# Interface substitutions in a nanobody designed against a bacterial methyltransferase

The starting design is a 114-residue nanobody (VHH) modelled against a helix, strands and adjoining loops of a bacterial class I SAM-dependent methyltransferase. All structures and binding outcomes here are computed predictions, and none comes from an experiment.

Target sequence: MVVQTIPARIRWAVDFMDIQPSDHVLEIGCGPGAGAELICSRLVTGKLFAIDRSESGVDRTKRRCQKYLDAGRLTVRQIDLATLRVPVKRLHKVFAFNVNLFWVRDASAEIALLHERILPGGSVFIFYEASHREQVPEMIERTSKALAAAGFRVSIVDSKQPAAVGIIGKR

Starting nanobody: QVQLVETGGGLVQPGGSLRLSCTASGFTISKSWATWYRQAPGKQRELVAVILPDGSFKNYTDSVRGRFTISRDNTKNMVYLQMNSLKPEDTAVYYCNVGFSSSWGQGTQVTVSS

Modelled complex:
Amino acid sequence: MVVQTIPARIRWAVDFMDIQPSDHVLEIGCGPGAGAELICSRLVTGKLFAIDRSESGVDRTKRRCQKYLDAGRLTVRQIDLATLRVPVKRLHKVFAFNVNLFWVRDASAEIALLHERILPGGSVFIFYEASHREQVPEMIERTSKALAAAGFRVSIVDSKQPAAVGIIGKR
Amino acid sequence: QVQLVETGGGLVQPGGSLRLSCTASGFTISKSWATWYRQAPGKQRELVAVILPDGSFKNYTDSVRGRFTISRDNTKNMVYLQMNSLKPEDTAVYYCNVGFSSSWGQGTQVTVSS
Repeated sequence: MVVQTIPARIRWAVDFMDIQPSDHVLEIGCGPGAGAELICSRLVTGKLFAIDRSESGVDRTKRRCQKYLDAGRLTVRQIDLATLRVPVKRLHKVFAFNVNLFWVRDASAEIALLHERILPGGSVFIFYEASHREQVPEMIERTSKALAAAGFRVSIVDSKQPAAVGIIGKR
Repeated sequence: QVQLVETGGGLVQPGGSLRLSCTASGFTISKSWATWYRQAPGKQRELVAVILPDGSFKNYTDSVRGRFTISRDNTKNMVYLQMNSLKPEDTAVYYCNVGFSSSWGQGTQVTVSS
């Protein structure tokens, strides 16, 4: 079995979310499964539903997180959020890292769906890493405005090491 | 070399006002977002306010929204924080920063005493 590391930026983001053992969580764009693995390690009675539009992202997450799939703590599906067909509700937290749809195009329908599926007092956490520094101001502005338009109360956080920014919408 | 210098702190009574200034040298801030943070004793630094490069977008932490205003003057390479209706819980060392810079100034102490 190959031991895979969790990138510092993912660890920072998941730590910031303060995952509670009973949380119901949606991850959008689960990629290689590092976020899913770390979130699942924090859950006891809670569950993670992870989506990725790519088959390779789903397959990598399943391989990395097999024990959580077996325990029924994790569900992984190939779903494009743009189809608006996300089969979970009553969420405490929604997590996305480096998911560009929130700032590169009009994602108002997707964000409205997320608002509907999140419980009052729950939050959506949208993070970006600093690999494209010049785009970070636009990511902050567009993601913040899109969340606010959907009725979230928006806050911003960042880390200098690792270099990352988070835009948080609280319902 | 990047240097950030915060000024304008001091001792004020609750309800008072202060205006903080941040001067950057060694680089031009006009293309970066700017932030004010604060750190109370025994606590981690927290983001207080953010302003984007052209000043068209600003955001604040909930505890200061409506009381603090961030602004910038790109021609002077400066960032400001106007703090009104100050409360004892605003007592902290205040720091500015730009972008993802890991360079910090010494900060400026704000003390709001009852």

Numbering is sequential along each chain and follows no antibody scheme, so every residue numbered above 114 is the target's. Nanobody Trp33 in CDR1 and Leu52, Pro53 and Phe57 in CDR2 cover the helix from Val136 to Lys145. Along the strand, Asn59 lies against Ile156, while framework Asp62 pairs with Arg153 and Tyr37 hydrogen-bonds to Asp158 and the nearby Lys160. In CDR3, Phe100 sits among Ala130, Val136, Ala163 and Ala164.

Each mutant is built from and compared with the reference, the best design up to that point.

## CDR3 and the contacts along the helix and strand

The first mutant has aspartate in place of Ser102, a CDR3 residue without a consistent target contact. Predicted binding is much weaker. The mutant cannot be placed reliably on the target, so no contacts explain the loss, and the starting design remains the reference.

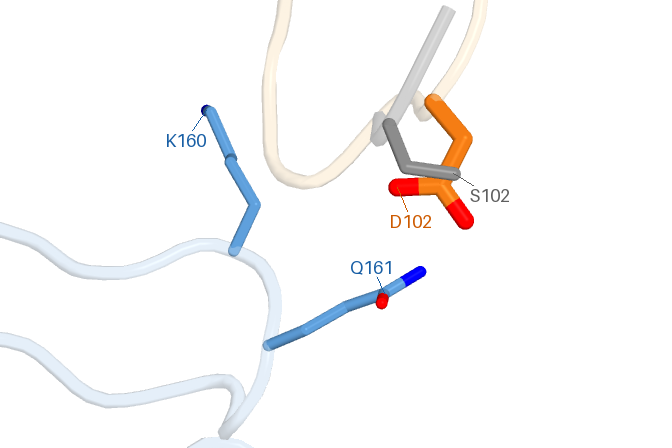
Aspartate in place of Ser102 near target Lys160 and Gln161, with the old side chain gray, the new one orange and target residues blue. Throughout, dashed lines are the polar contacts of just the one model drawn; the description keeps to bonds found in a majority of the models.

The next combines arginine in place of Ser56 in CDR2 with aspartate in place of Ser101 in CDR3. These serines only graze target Glu141 and Lys160, respectively. Computed binding goes up, and the mutant becomes the reference. Asp101 forms a salt bridge with Arg133, whereas Arg56 finds no lasting partner. Hydrogen bonds also rearrange: Trp33 gains one to Asp158, Asn59 to the Val154 backbone and Asn97 to Lys160, while Tyr37 and Gly99 lose theirs to Lys160. Neither substitution can be credited alone.

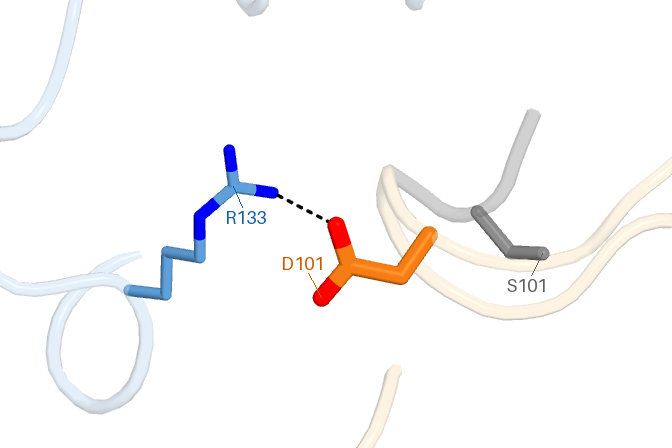
Aspartate in place of Ser101, shown with target Arg133.

Isoleucine in place of Phe57 is paired with glycine in place of Ser102. In the reference, Phe57 rests on target Glu141, Ser144 and Ile156, and Ser102 now hydrogen-bonds to Lys160. This mutant is predicted to bind far worse and has no dependable docked arrangement. Loss of the aromatic surface, a more flexible CDR3, or both could be responsible.

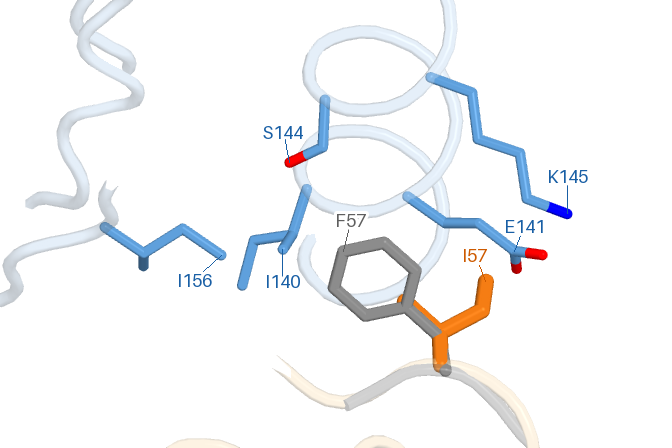
Isoleucine in place of Phe57, overlaid on the reference pose near target Glu141, Ser144 and Ile156.

Another mutant carries asparagine in place of Thr35 and glutamine in place of Asn59. Thr35, in CDR1, brushes target Asp158, while Asn59 bonds to the Val154 backbone and lies against Ile156. Predicted binding is weaker. Asn35 gains a hydrogen bond to Asp158, but Gln59 touches Val154 and Ile156 without the backbone bond. The longer amide may be poorly positioned, although the two effects are not separated.

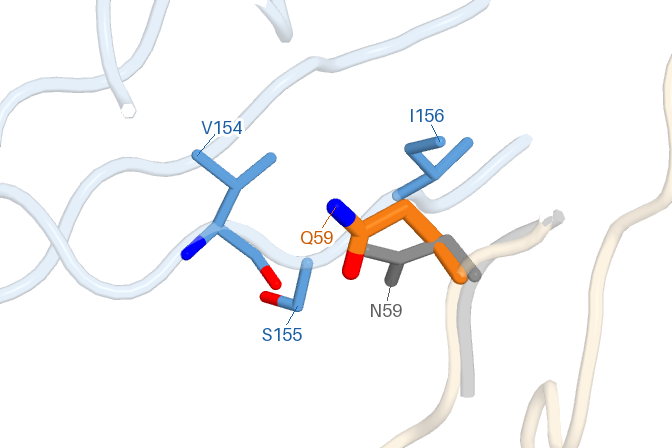
Glutamine in place of Asn59 beside target Val154, Ser155 and Ile156.

Leucine in place of Phe100 removes a CDR3 ring that now contacts target Arg133, Ser159, Ala163, Ala164 and Val165. Computed binding goes down. Leucine reaches Ala130, Arg133, Lys160 and Ala163 but misses Ala164 and Val165, suggesting that it fills this largely nonpolar site less completely.

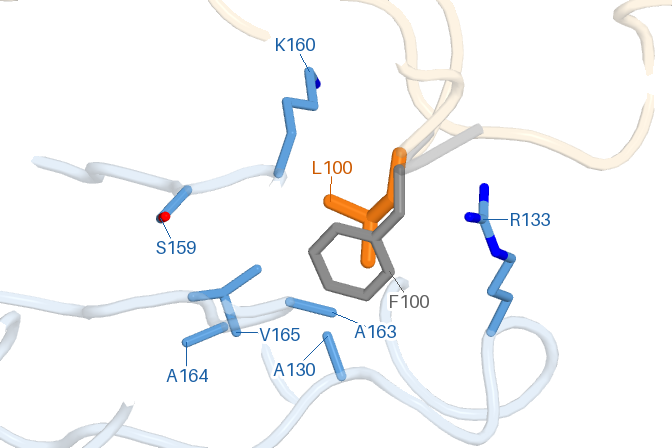
Leucine in place of Phe100 among target residues including Arg133, Ala163, Ala164 and Val165.

In CDR2, isoleucine in place of Leu52 reshapes a side chain lying on Pro137, Ile140 and Glu141 of the target helix. Predicted binding is far weaker. Ile52 no longer reaches Ile140, which Phe57 now touches. Elsewhere, the Arg65 bond to the Val154 backbone disappears, as do the contacts of Phe100 with Val165 and Trp104 with Lys160. Branching closer to the backbone may alter how the whole nanobody sits.

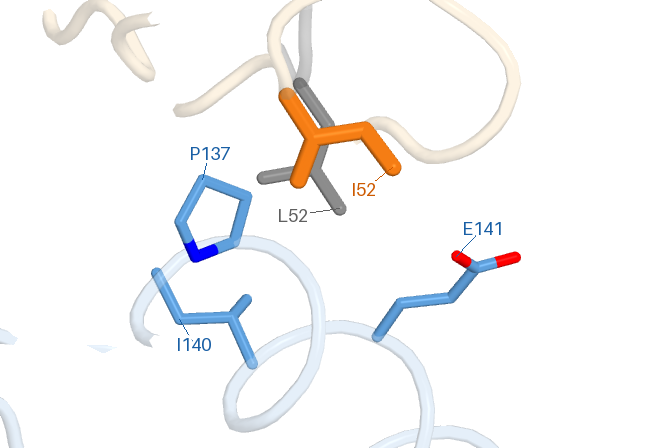
Isoleucine in place of Leu52, with target Pro137, Ile140 and Glu141.

## The Lys160 loop and the CDR2 face

Aspartate in place of Asn97 puts a charge on a CDR3 residue that hydrogen-bonds to target Lys160. Computed binding goes down sharply, and no reliable complex emerges. An acid might seem to suit a lysine, but target Asp158 is also in this region, so repulsion or the cost of burying a charge may dominate.

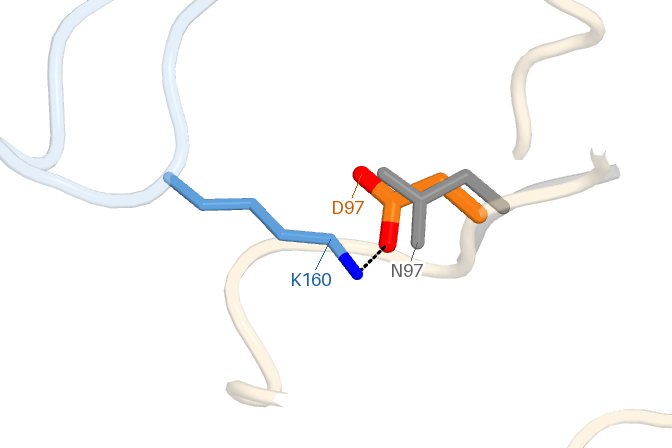
Aspartate in place of Asn97, shown with target Lys160.

Aspartate in place of Ser102 is tried again, now in a reference where the serine bonds to target Lys160 through both backbone and side chain. Predicted binding is essentially unchanged, and the substitution is not kept. Asp102 lies against Lys160 and Gln161. Tyr37 and Gly99 recover their bonds to Lys160, perhaps offsetting the lost hydrogen bonds of Trp33 and Asn97 and the lost Asp101 salt bridge. The contrast with the first mutant suggests that a substitution's cost depends on the surrounding sequence.

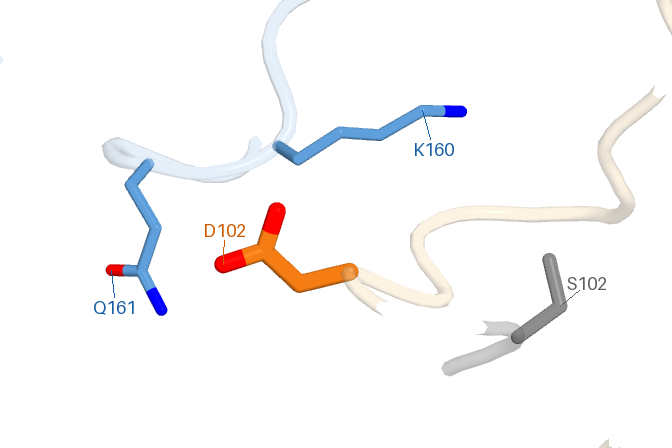
Aspartate in place of Ser102 near target Lys160 and Gln161, with the reference overlaid on the mutant's pose.

Glutamate in place of Asn59 changes the CDR2 contact with the target's Val154 backbone and Ile156. The mutant is predicted to bind worse. Like glutamine, glutamate keeps the Ile156 contact but loses the hydrogen bond, which points to a preference for the shorter amide.

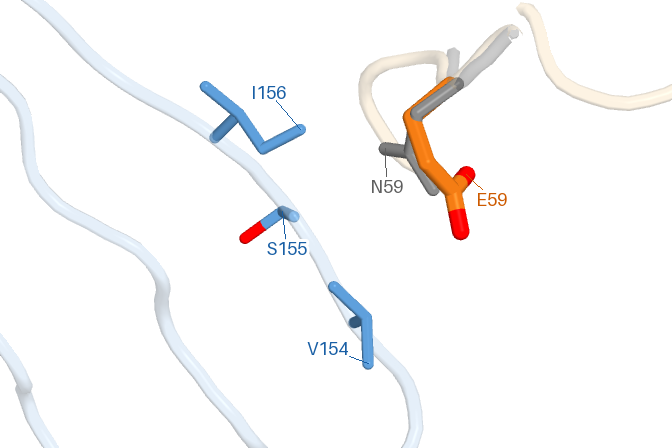
Glutamate in place of Asn59 beside target Val154, Ser155 and Ile156.

Arginine in place of Phe57 replaces the ring resting on target Glu141, Ser144 and Ile156. Predicted binding is much weaker, with no well-defined placement. Although arginine could in principle pair with Glu141, this result and the Ile57 double mutant are both consistent with a need for a flat, nonpolar surface.

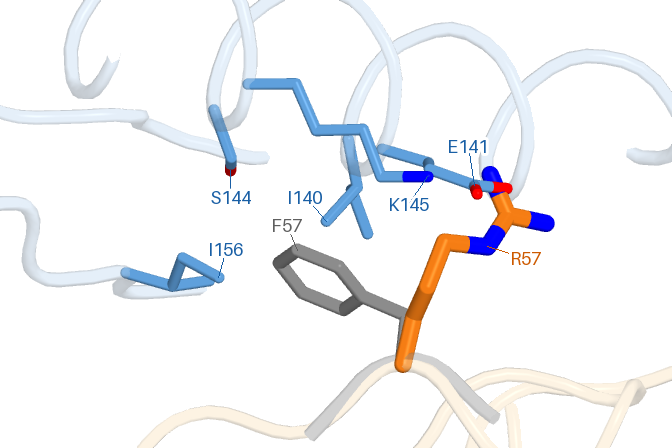
Arginine in place of Phe57, overlaid on the reference pose near target Glu141, Ser144 and Ile156.

Threonine in place of Ser103 adds a methyl group to a CDR3 residue that only skims target Lys160. Computed binding stays about level, and serine is retained. The threonine contact is just as marginal, so the methyl probably has little to act on.

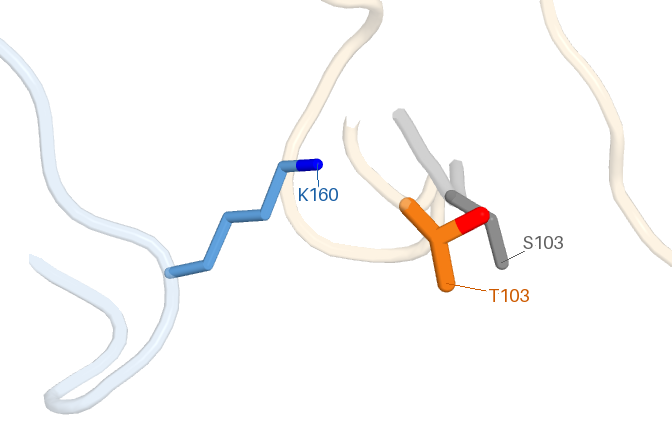
Threonine in place of Ser103, shown with target Lys160.

## The Arg133 region and the surface between helix and strand

Asparagine in place of Asp101 neutralizes the CDR3 side chain that forms a salt bridge with target Arg133. Predicted binding is stronger, making this mutant the reference. Asn101 has only a glancing contact with Lys160, but Tyr37 again lies against that lysine and hydrogen-bonds to it. Asn97 trades its bond to Lys160 for packing, and Ser102 loses its backbone bond. The salt bridge may be worth less than this rearrangement around the lysine.

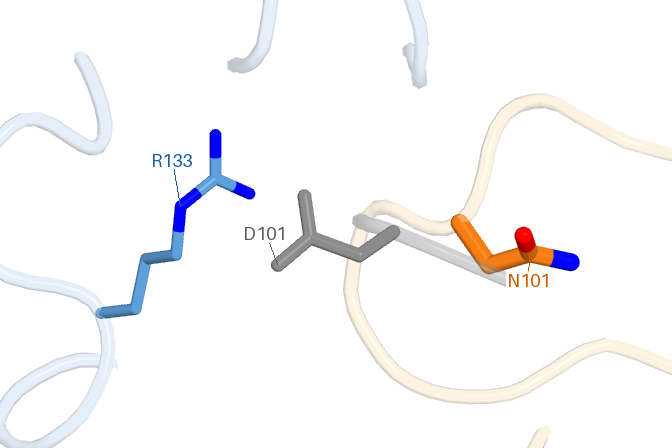
Asparagine in place of Asp101, shown with target Arg133.

Leucine in place of Phe100 is repeated in this reference, where the ring touches target Ala130, Arg133, Val136, Ala163, Ala164 and Val165. Computed binding goes down steeply. Leucine retains only Ala130, Arg133 and Ala163, and nanobody Tyr37 and Trp104 lose their hold on Lys160. Both leucine mutants suggest that the site favors the larger ring, which here may also help to position its neighbors.

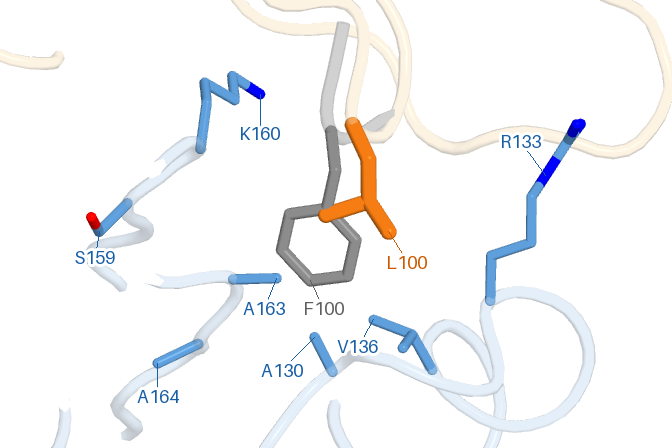
Leucine in place of Phe100 among target residues including Ala130, Arg133, Val136 and Ala164.

Tyrosine in place of Trp33 exchanges a CDR1 aromatic that lies on target Val136 and Pro137 and hydrogen-bonds to Asp158. The mutant is predicted to bind better and becomes the reference. Tyr33 keeps the Val136 contact and the Asp158 bond, and touches Ile140 instead of Pro137. Its narrower ring and terminal hydroxyl may span the gap between helix and strand more comfortably.

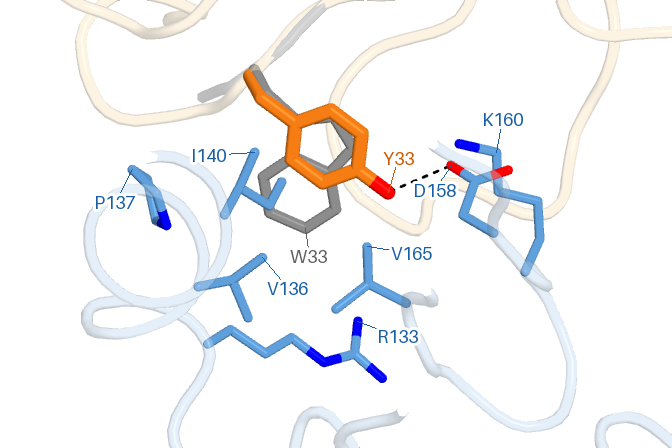
Tyrosine in place of Trp33, with target residues including Val136, Pro137, Ile140 and Asp158.

Valine in place of Lys31 accompanies tryptophan in place of Asn59. Lys31, in CDR1, scarcely reaches target Pro137, whereas Asn59 engages the Val154 backbone and Ile156. Predicted binding is far weaker, and the docking is uncertain. A bulky indole disrupting the strand contact would fit the other results at position 59, but Val31 may contribute.

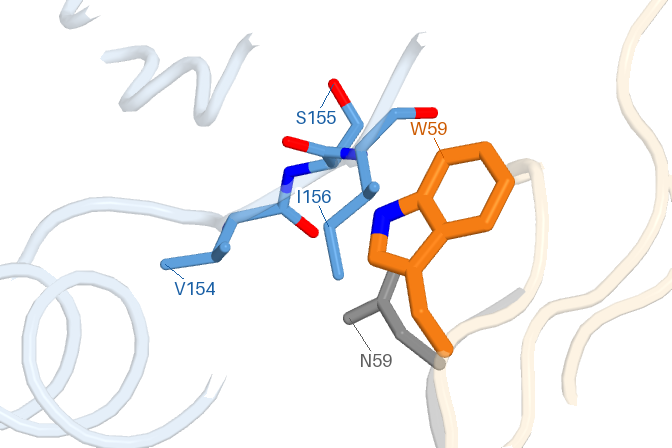
Tryptophan in place of Asn59, overlaid on the reference pose beside target Val154, Ser155 and Ile156.

Glutamate in place of Tyr33 comes with methionine in place of Val50. Tyr33 contacts target Val136, Ile140 and Asp158, and Val50, in CDR2, rests on Ile156. This mutant is predicted to bind much worse, with no trustworthy placement. Glutamate removes the ring and may repel Asp158, while methionine may crowd Ile156; their shares cannot be distinguished.

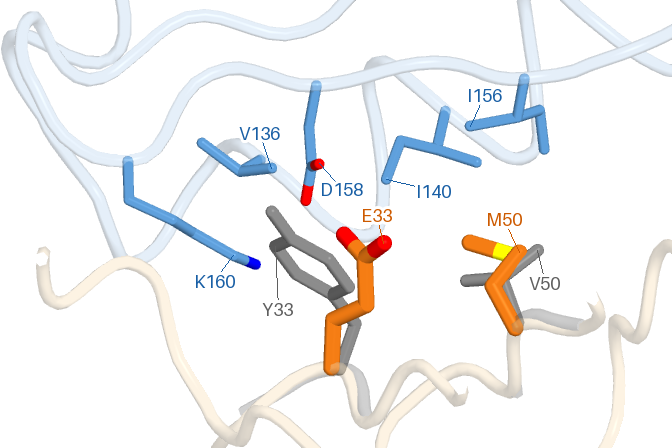
Glutamate in place of Tyr33 and methionine in place of Val50, overlaid on the reference pose near target Val136, Ile140, Ile156 and Asp158.

## The interface as a whole

The best design carries tyrosine in place of Trp33, arginine in place of Ser56 and asparagine in place of Ser101. It is predicted to bind far better than the starting design, and its interface is modelled with confidence.

Final nanobody: QVQLVETGGGLVQPGGSLRLSCTASGFTISKSYATWYRQAPGKQRELVAVILPDGRFKNYTDSVRGRFTISRDNTKNMVYLQMNSLKPEDTAVYYCNVGFNSSWGQGTQVTVSS

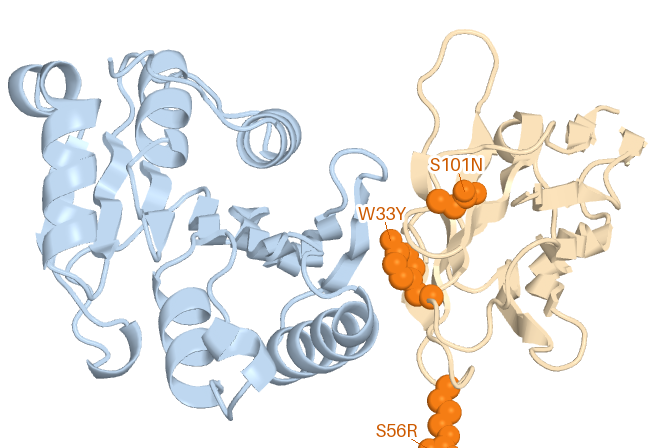
The final complex, with the target pale blue, the nanobody pale orange and side chains that differ from the start as orange spheres.

The predictions favor closely fitted aromatic and nonpolar side chains on and beside the target helix. These are tyrosine at nanobody position 33, which also bonds to Asp158, leucine at 52 against Ile140, and phenylalanine at 57 and 100. Along the strand, they favor the short amide of Asn59 for the Val154 backbone, with Val50 on Ile156 and the untested framework contacts of Asp62 and Arg65 alongside. Around target Lys160, the preferred model uses Tyr37, Asn97, the Gly99 backbone and Trp104. Asparagine is favored over aspartate at 101, while the separate contribution of Arg56 is unknown.

The predictions disfavor beta branching at 52, loss of the ring at 57 or 100, a longer side chain at 59 and an acid at 97. An acid at 102 is neutral at best. On this surface, computed binding appears to depend more on shape and well-placed hydrogen bonds than on matching each target charge with its opposite.